# Editing a helical minibinder against rubrerythrin

The binder covered a largely helical surface of rubrerythrin, where exposed hydrophobic side chains lay among charged ones. Every binding outcome here was predicted from a computed model of the two proteins together, and neither structures nor outcomes were measured.

Target: MDLDGYTLEGLLLTAIRSEMDARVVYSTLADRVENALLSNRLTFLAAEEERHQAFLESEYRRRFGGRDPEPPDDSPVPLPEIEIPGEDFVLSEILTQAMEAEMAARDFYLSLAGRFEDAPETRTMLLHFARMEMGHYHLLEAERASIETFEEYDIDWGMMHVGP

Starting binder, 87 residues: NELEEKYEKFIEDIEKLLEKIKKVKKKHKKGKDEKSKKEFIKLVNELHRKLNSFFQYLIESGDRDLLLKFFDFEYDVMKELKKIMKQ

The binder's second and third helices lay across target residues Leu37 to Glu48 and His128 to Tyr153, with further contacts along the target's tail. Each candidate was an edited copy of the current lead, initially the starting binder, and was compared with it.

## Leu51→Met/Lys82→Glu/Lys86→Tyr

Carrying Leu51→Met/Lys82→Glu/Lys86→Tyr, the binder was predicted to bind more weakly than the current lead. Met51, in helix 2, only grazed target Arg41, as leucine had. In helix 3, Tyr86 gained packing and a hydrogen bond with target Glu152, while Glu82 lost lysine's faint contact with target Glu148 and Thr149. Placing an acid near Glu148 may have outweighed the gain, although the edits were not separated.

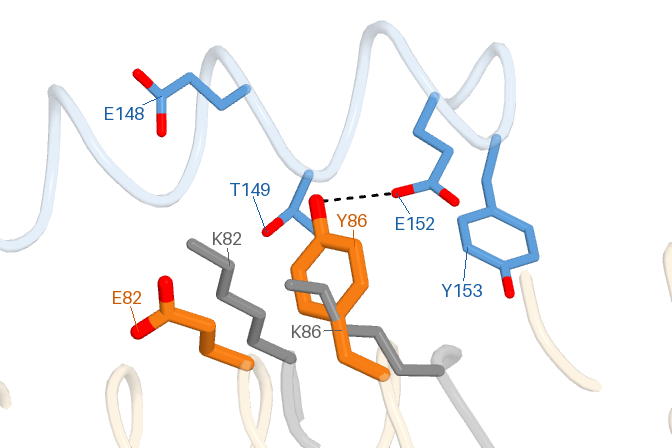
Lys86→Tyr and Lys82→Glu near Glu148, Thr149 and Glu152, with old side chains in gray, new ones in orange and target residues in blue. Dashes in these pictures mark polar contacts in a single prediction; the text goes by what most predictions agree on, which may be fewer bonds.

## Phe55→Tyr

Next came Phe55→Tyr, which sharply diminished predicted binding. Phe55, in helix 2, had rested against target Arg41 and Phe44, but with tyrosine the binder could not be placed reliably. Tyrosine adds only a hydroxyl, so this spot plausibly lacked room or a hydrogen-bonding partner for it.

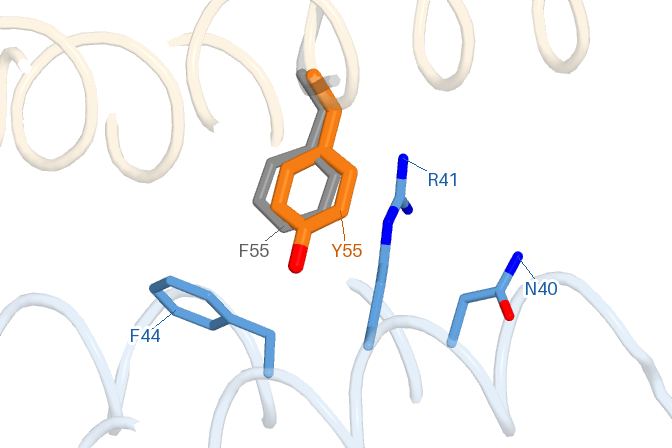
Phe55→Tyr beside target Asn40, Arg41 and Phe44.

## Lys37→Arg/Leu51→Ile/Phe55→Leu

The Lys37→Arg/Leu51→Ile/Phe55→Leu variant, set against the current lead, was a weaker binder in the model. Arg37, in helix 2, traded packing with target Trp157 for a hydrogen bond to the backbone of target Tyr153, and Ile51 stayed marginal. Leu55 still met target Arg41 but no longer reached Phe44. That lost aromatic contact was a reasonable suspect, though not an isolated one.

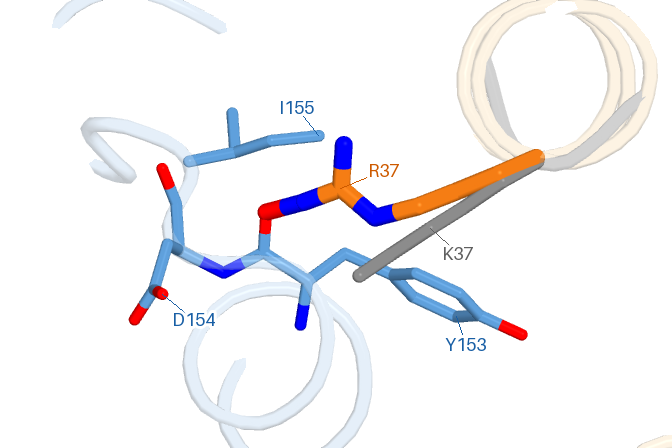
Lys37→Arg near target Tyr153, Asp154 and Ile155, with the old binder laid onto the new pose.

## Lys25→Thr/Ile59→Leu/Glu74→Thr

When Lys25→Thr/Ile59→Leu/Glu74→Thr was applied, predicted binding went down. Thr25, in helix 1, lost contact with target Trp157, while Leu59, in helix 2, retained contact with target Phe44. In helix 3, Glu74 had formed a salt bridge with target Arg41 despite sitting near the like-charged Glu143. Threonine, short and neutral, merely brushed target Ala142, so losing the bridge may have contributed.

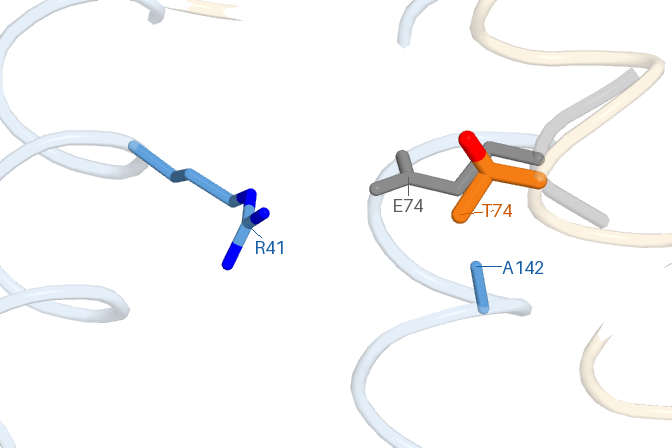
Glu74→Thr with target Arg41 and Ala142.

## Lys86→Ser

With Lys86→Ser, the binder was expected to perform about as well as the current lead. Neither side chain held a lasting target contact from the end of helix 3, which probably explained the tolerance. The starting binder remained the lead.

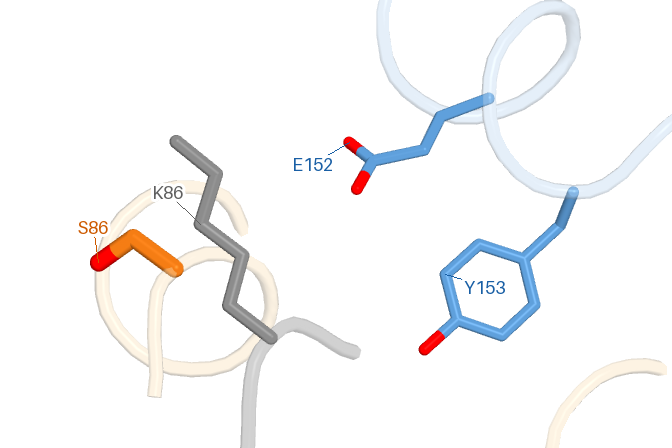
Lys86→Ser near target Glu152 and Tyr153.

## Ile59→Val

Here the edit was Ile59→Val, and it enhanced modelled binding. Both side chains lay against target Phe44, so the contacts did not explain the gain. Valine is one carbon smaller and may have fitted more comfortably beside the ring. This candidate became the current lead.

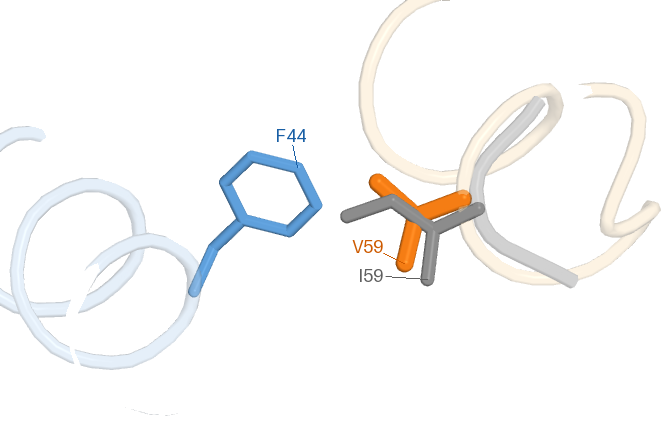
Ile59→Val beside target Phe44.

## Tyr75→Leu

The Tyr75→Leu variant was predicted to be a far stronger binder than the current lead. Tyr75, in helix 3, had touched and hydrogen-bonded to target Glu141. Leucine gave up that bond but nestled against target His138, Glu141 and Ala142. Even polar residues offer carbon surfaces for packing, and a compact hydrophobe apparently suited these well. The gain came despite the loss of a salt bridge between binder Lys82 and target Glu148, and the edit was carried forward.

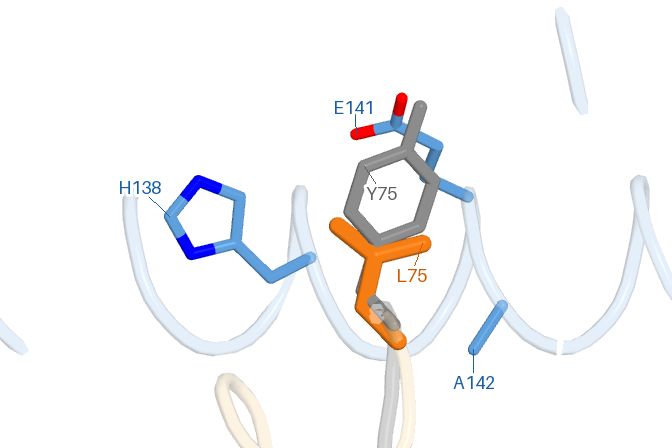
Tyr75→Leu among target His138, Glu141 and Ala142.

## His48→Lys

On applying His48→Lys, predicted binding stayed roughly flat. His48, in helix 2, had hydrogen-bonded to target Ser146 and leaned against Phe150 and Val162. Lysine preserved the packing and bonded to the Val162 backbone instead, while binder Asp65 lost its salt bridge with target Arg131. The changes may have balanced out, and histidine was retained.

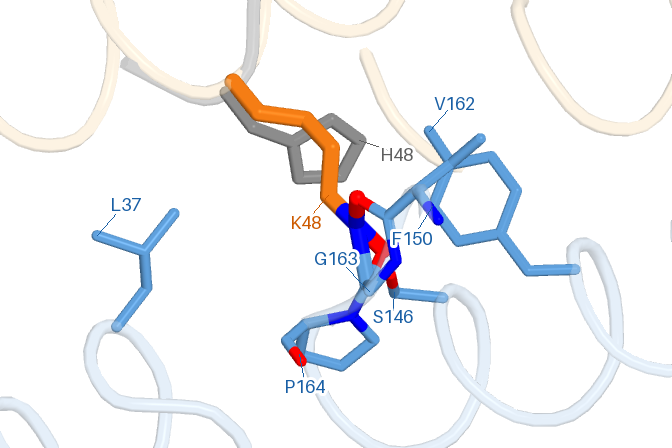
His48→Lys with target Ser146, Phe150 and Val162.

## Ile41→Leu

Carrying Ile41→Leu, the binder was probably no different in predicted strength from the current lead. Ile41, in helix 2, had touched target Met159 in the starting design but had no stable partner by now, and leucine found none either. Binder Phe40 lost contact with target Trp157 at little apparent cost. The edit was not kept.

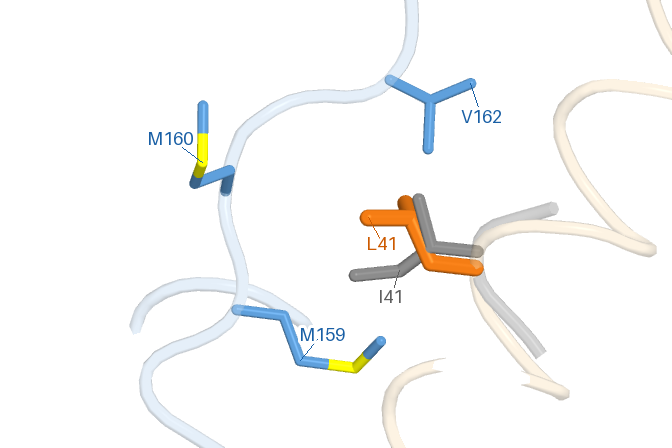
Ile41→Leu near target Met159, Met160 and Val162.

## Leu68→Gly

Leu68→Gly was examined next, and it reduced computed binding. Leu68, in helix 3, had covered target Arg131 and Met132, whereas glycine made no consistent contact. Binder Asp65 also lost its bridge to target Arg131, although binder Lys82 regained one to target Glu148. Removing the hydrophobic side chain likely left a gap, and glycine also tends to destabilize helices.

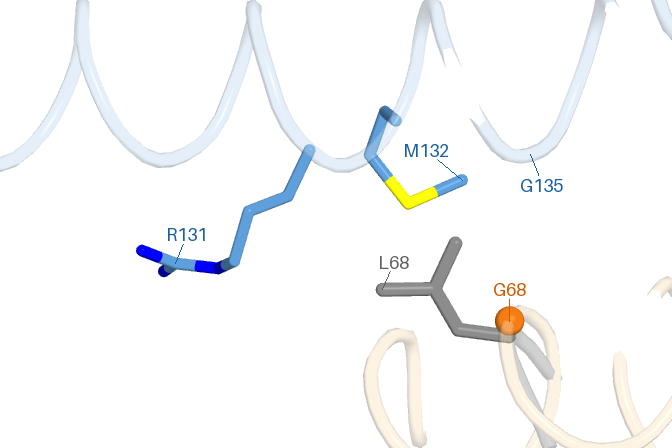
Leu68→Gly opposite target Arg131, Met132 and Gly135.

## Leu51→Glu/Phe71→Val/Glu74→Asp

Set against the current lead, the Leu51→Glu/Phe71→Val/Glu74→Asp variant was a much weaker binder in the prediction. Glu51 remained marginal, and Asp74 preserved the bridge to target Arg41. Phe71, in helix 3, had spanned target Phe44, Gly135 and Leu139, linking two target helices, but valine reached only His138 and Leu139.

The surrounding contacts shifted too. Binder Asn52 and Phe55 gained target Asn40 and Leu139, respectively, while binder His48 lost target Ser146, and binder Asp72 and Leu75 lost target His138. Shrinking the central ring was a plausible cause, though it was not tested alone.

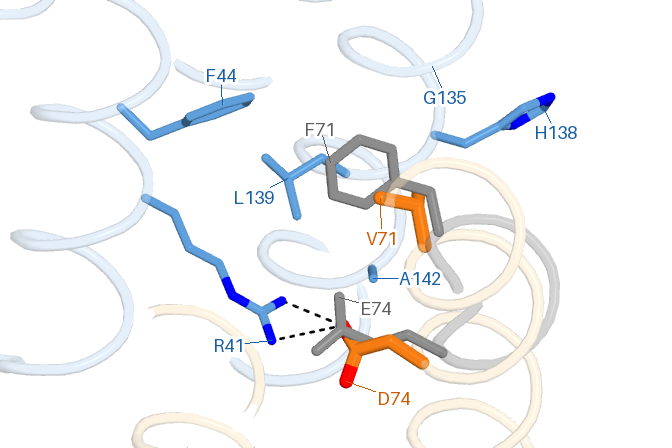
Phe71→Val and Glu74→Asp with target Arg41, Phe44, Gly135, His138 and Leu139.

## Arg49→Asp/Phe55→Lys/Phe70→Ser

With Arg49→Asp/Phe55→Lys/Phe70→Ser applied, predicted binding fell steeply, and no trustworthy arrangement of the complex emerged. Arg49, in helix 2, had lacked a regular partner, and Phe70, in helix 3, had only skimmed target Arg41. Lys55 replaced the ring that met target Arg41 and Phe44 with a positive charge, potentially repelling the arginine. Losing two phenylalanines could also have unsettled the binder's own fold.

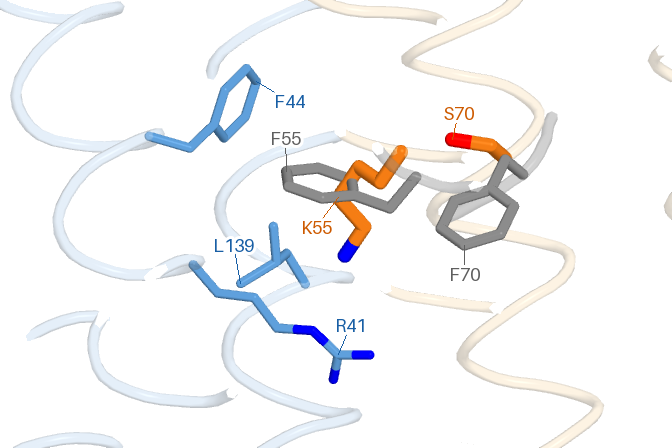
Phe55→Lys and Phe70→Ser near target Arg41, Phe44 and Leu139.

## Lys37→Glu/Arg64→Asp/Met85→Ala

Carrying Lys37→Glu/Arg64→Asp/Met85→Ala, the binder was expected to bind more strongly than the current lead. Arg64, in helix 3, had bridged to target Glu48 but also sat near the positive target Arg51. Aspartate gave up the bridge, removed that like-charge pairing and hydrogen-bonded to target His128, while maintaining packing with His128 and Met132.

Glu37 lost contact with target Trp157, and Ala85 kept only a faint touch of target Thr149 where methionine had met both Thr149 and Tyr153. The new chemistry at position 64 was an appealing explanation, but no single edit could be credited. All three entered the current lead.

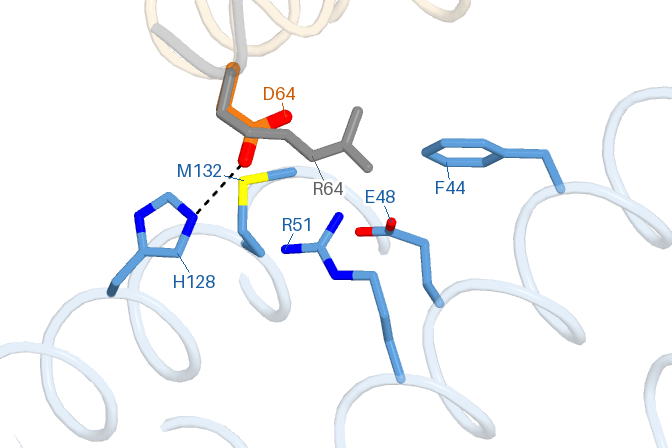
Arg64→Asp with target Glu48, Arg51, His128 and Met132.

## Asn45→Leu

The edit examined here, Asn45→Leu, left predicted binding essentially unaffected. Asn45, in helix 2, had no steady partner, whereas leucine reached target Phe150 and Met160. The added hydrophobic contact brought no clear benefit, perhaps because it partly involved the target's tail. The lead was unchanged.

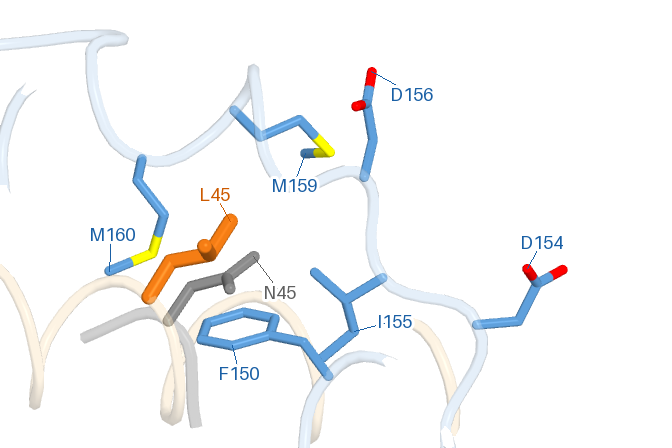
Asn45→Leu near target Phe150, Met159 and Met160.

## Arg49→Asp/Val59→Ile/Phe71→Arg

The Arg49→Asp/Val59→Ile/Phe71→Arg variant was modelled as a far weaker binder than the current lead, with no dependable placement on the target. Arg49 had held no lasting contact, and Ile59 reversed an earlier gain beside target Phe44. Arg71 put a charge where the ring had met target Phe44, Gly135 and Leu139. Burying a charge on that nonpolar patch would probably be costly, although the other edits may have shared the blame.

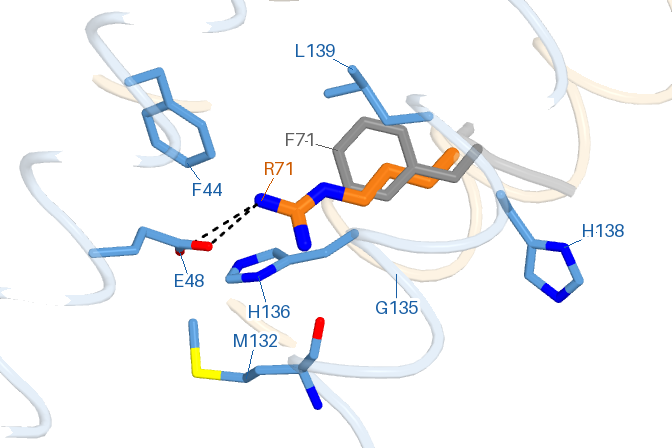
Phe71→Arg among target Phe44, Met132, Gly135 and Leu139.

## Glu74→Leu/Leu75→Ser/Met78→Leu

Once Glu74→Leu/Leu75→Ser/Met78→Leu was applied to helix 3, computed binding dropped a long way. Leu74 exchanged the salt bridge with target Arg41 for contact with Ala142, which Leu78 also touched, as methionine had. Ser75 hardly reached target His138, Glu141 and Ala142. A new bridge from binder Lys79 to target Glu141 apparently could not offset the lost Arg41 bridge and thinner packing.

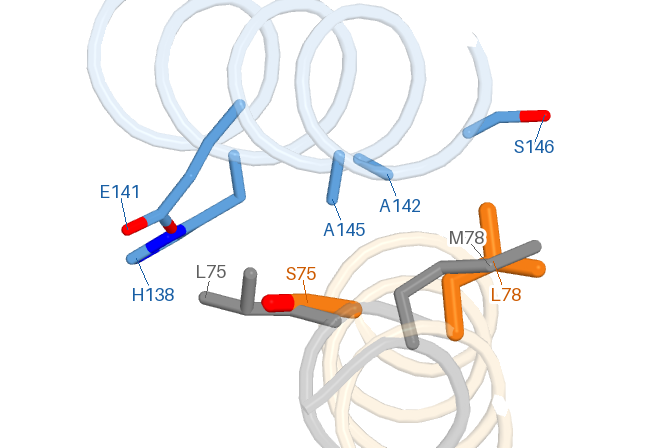
Leu75→Ser and Met78→Leu facing target His138, Glu141 and Ala142.

## Asn45→Phe/Arg49→Gln/Val59→Ala

Carrying Asn45→Phe/Arg49→Gln/Val59→Ala, the binder was predicted to be much weaker than the current lead. It adopted a different pose, in which Phe45 touched target Met159, Gln49 remained unengaged, and Ala59 left target Phe44 and made a backbone hydrogen bond to target Arg123. Alanine may have been too small to hold Phe44, or the new ring may have favored another placement.

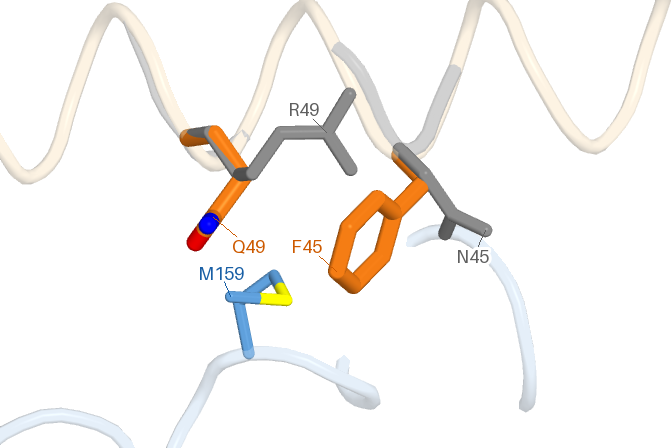
Asn45→Phe and Arg49→Gln with target Met159, the old binder laid onto the new pose.

## The final design and what the target wants

The best design combined Ile59→Val, Tyr75→Leu and Lys37→Glu/Arg64→Asp/Met85→Ala. It was predicted to bind far more strongly than the starting binder, with a confidently modelled interface.

Final binder: NELEEKYEKFIEDIEKLLEKIKKVKKKHKKGKDEKSEKEFIKLVNELHRKLNSFFQYLVESGDDDLLLKFFDFELDVMKELKKIAKQ

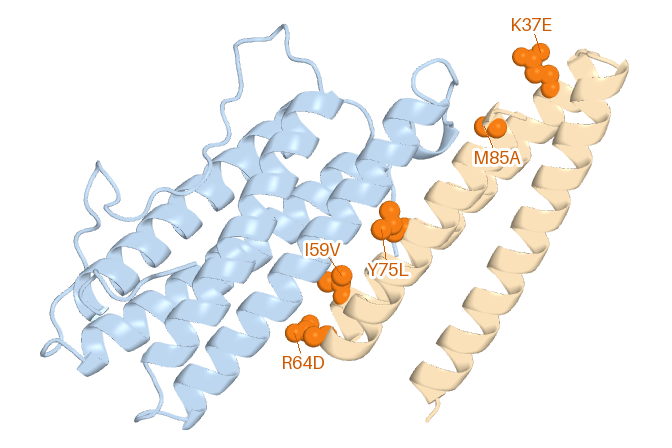
The whole final complex, with the target in pale blue, the binder in pale orange and side chains that differ from the start as orange spheres.

The predictions favored well-fitted hydrophobic side chains across the middle of the site. Binder Phe55, Val59, Leu67 and Phe71 gathered around target Phe44, Leu68 covered target Arg131 and Met132, and Leu75 filled the surface at target His138, Glu141 and Ala142. Single edits supported phenylalanine over tyrosine at binder position 55, valine over isoleucine at 59, leucine over glycine at 68 and leucine over tyrosine at 75.

Around that core, the models favored an acid at binder position 74 facing target Arg41, and aspartate at 64 facing target His128, though both inferences rested on combined edits. Binder Asn52, His48 and Asp72 hydrogen-bonded to target Arg41, Ser146 and His138, respectively, and binder Lys82 paired with target Glu148. Binder positions 41, 45, 48 and 86 each tolerated a single substitution, and extra contact with the target's tail offered no clear gain.

The predictions argued against adding polarity at binder position 55 or stripping the side chain from 68. Less directly, they disfavored shrinking or charging 71, putting a small polar residue at 75, and removing the acid at 74.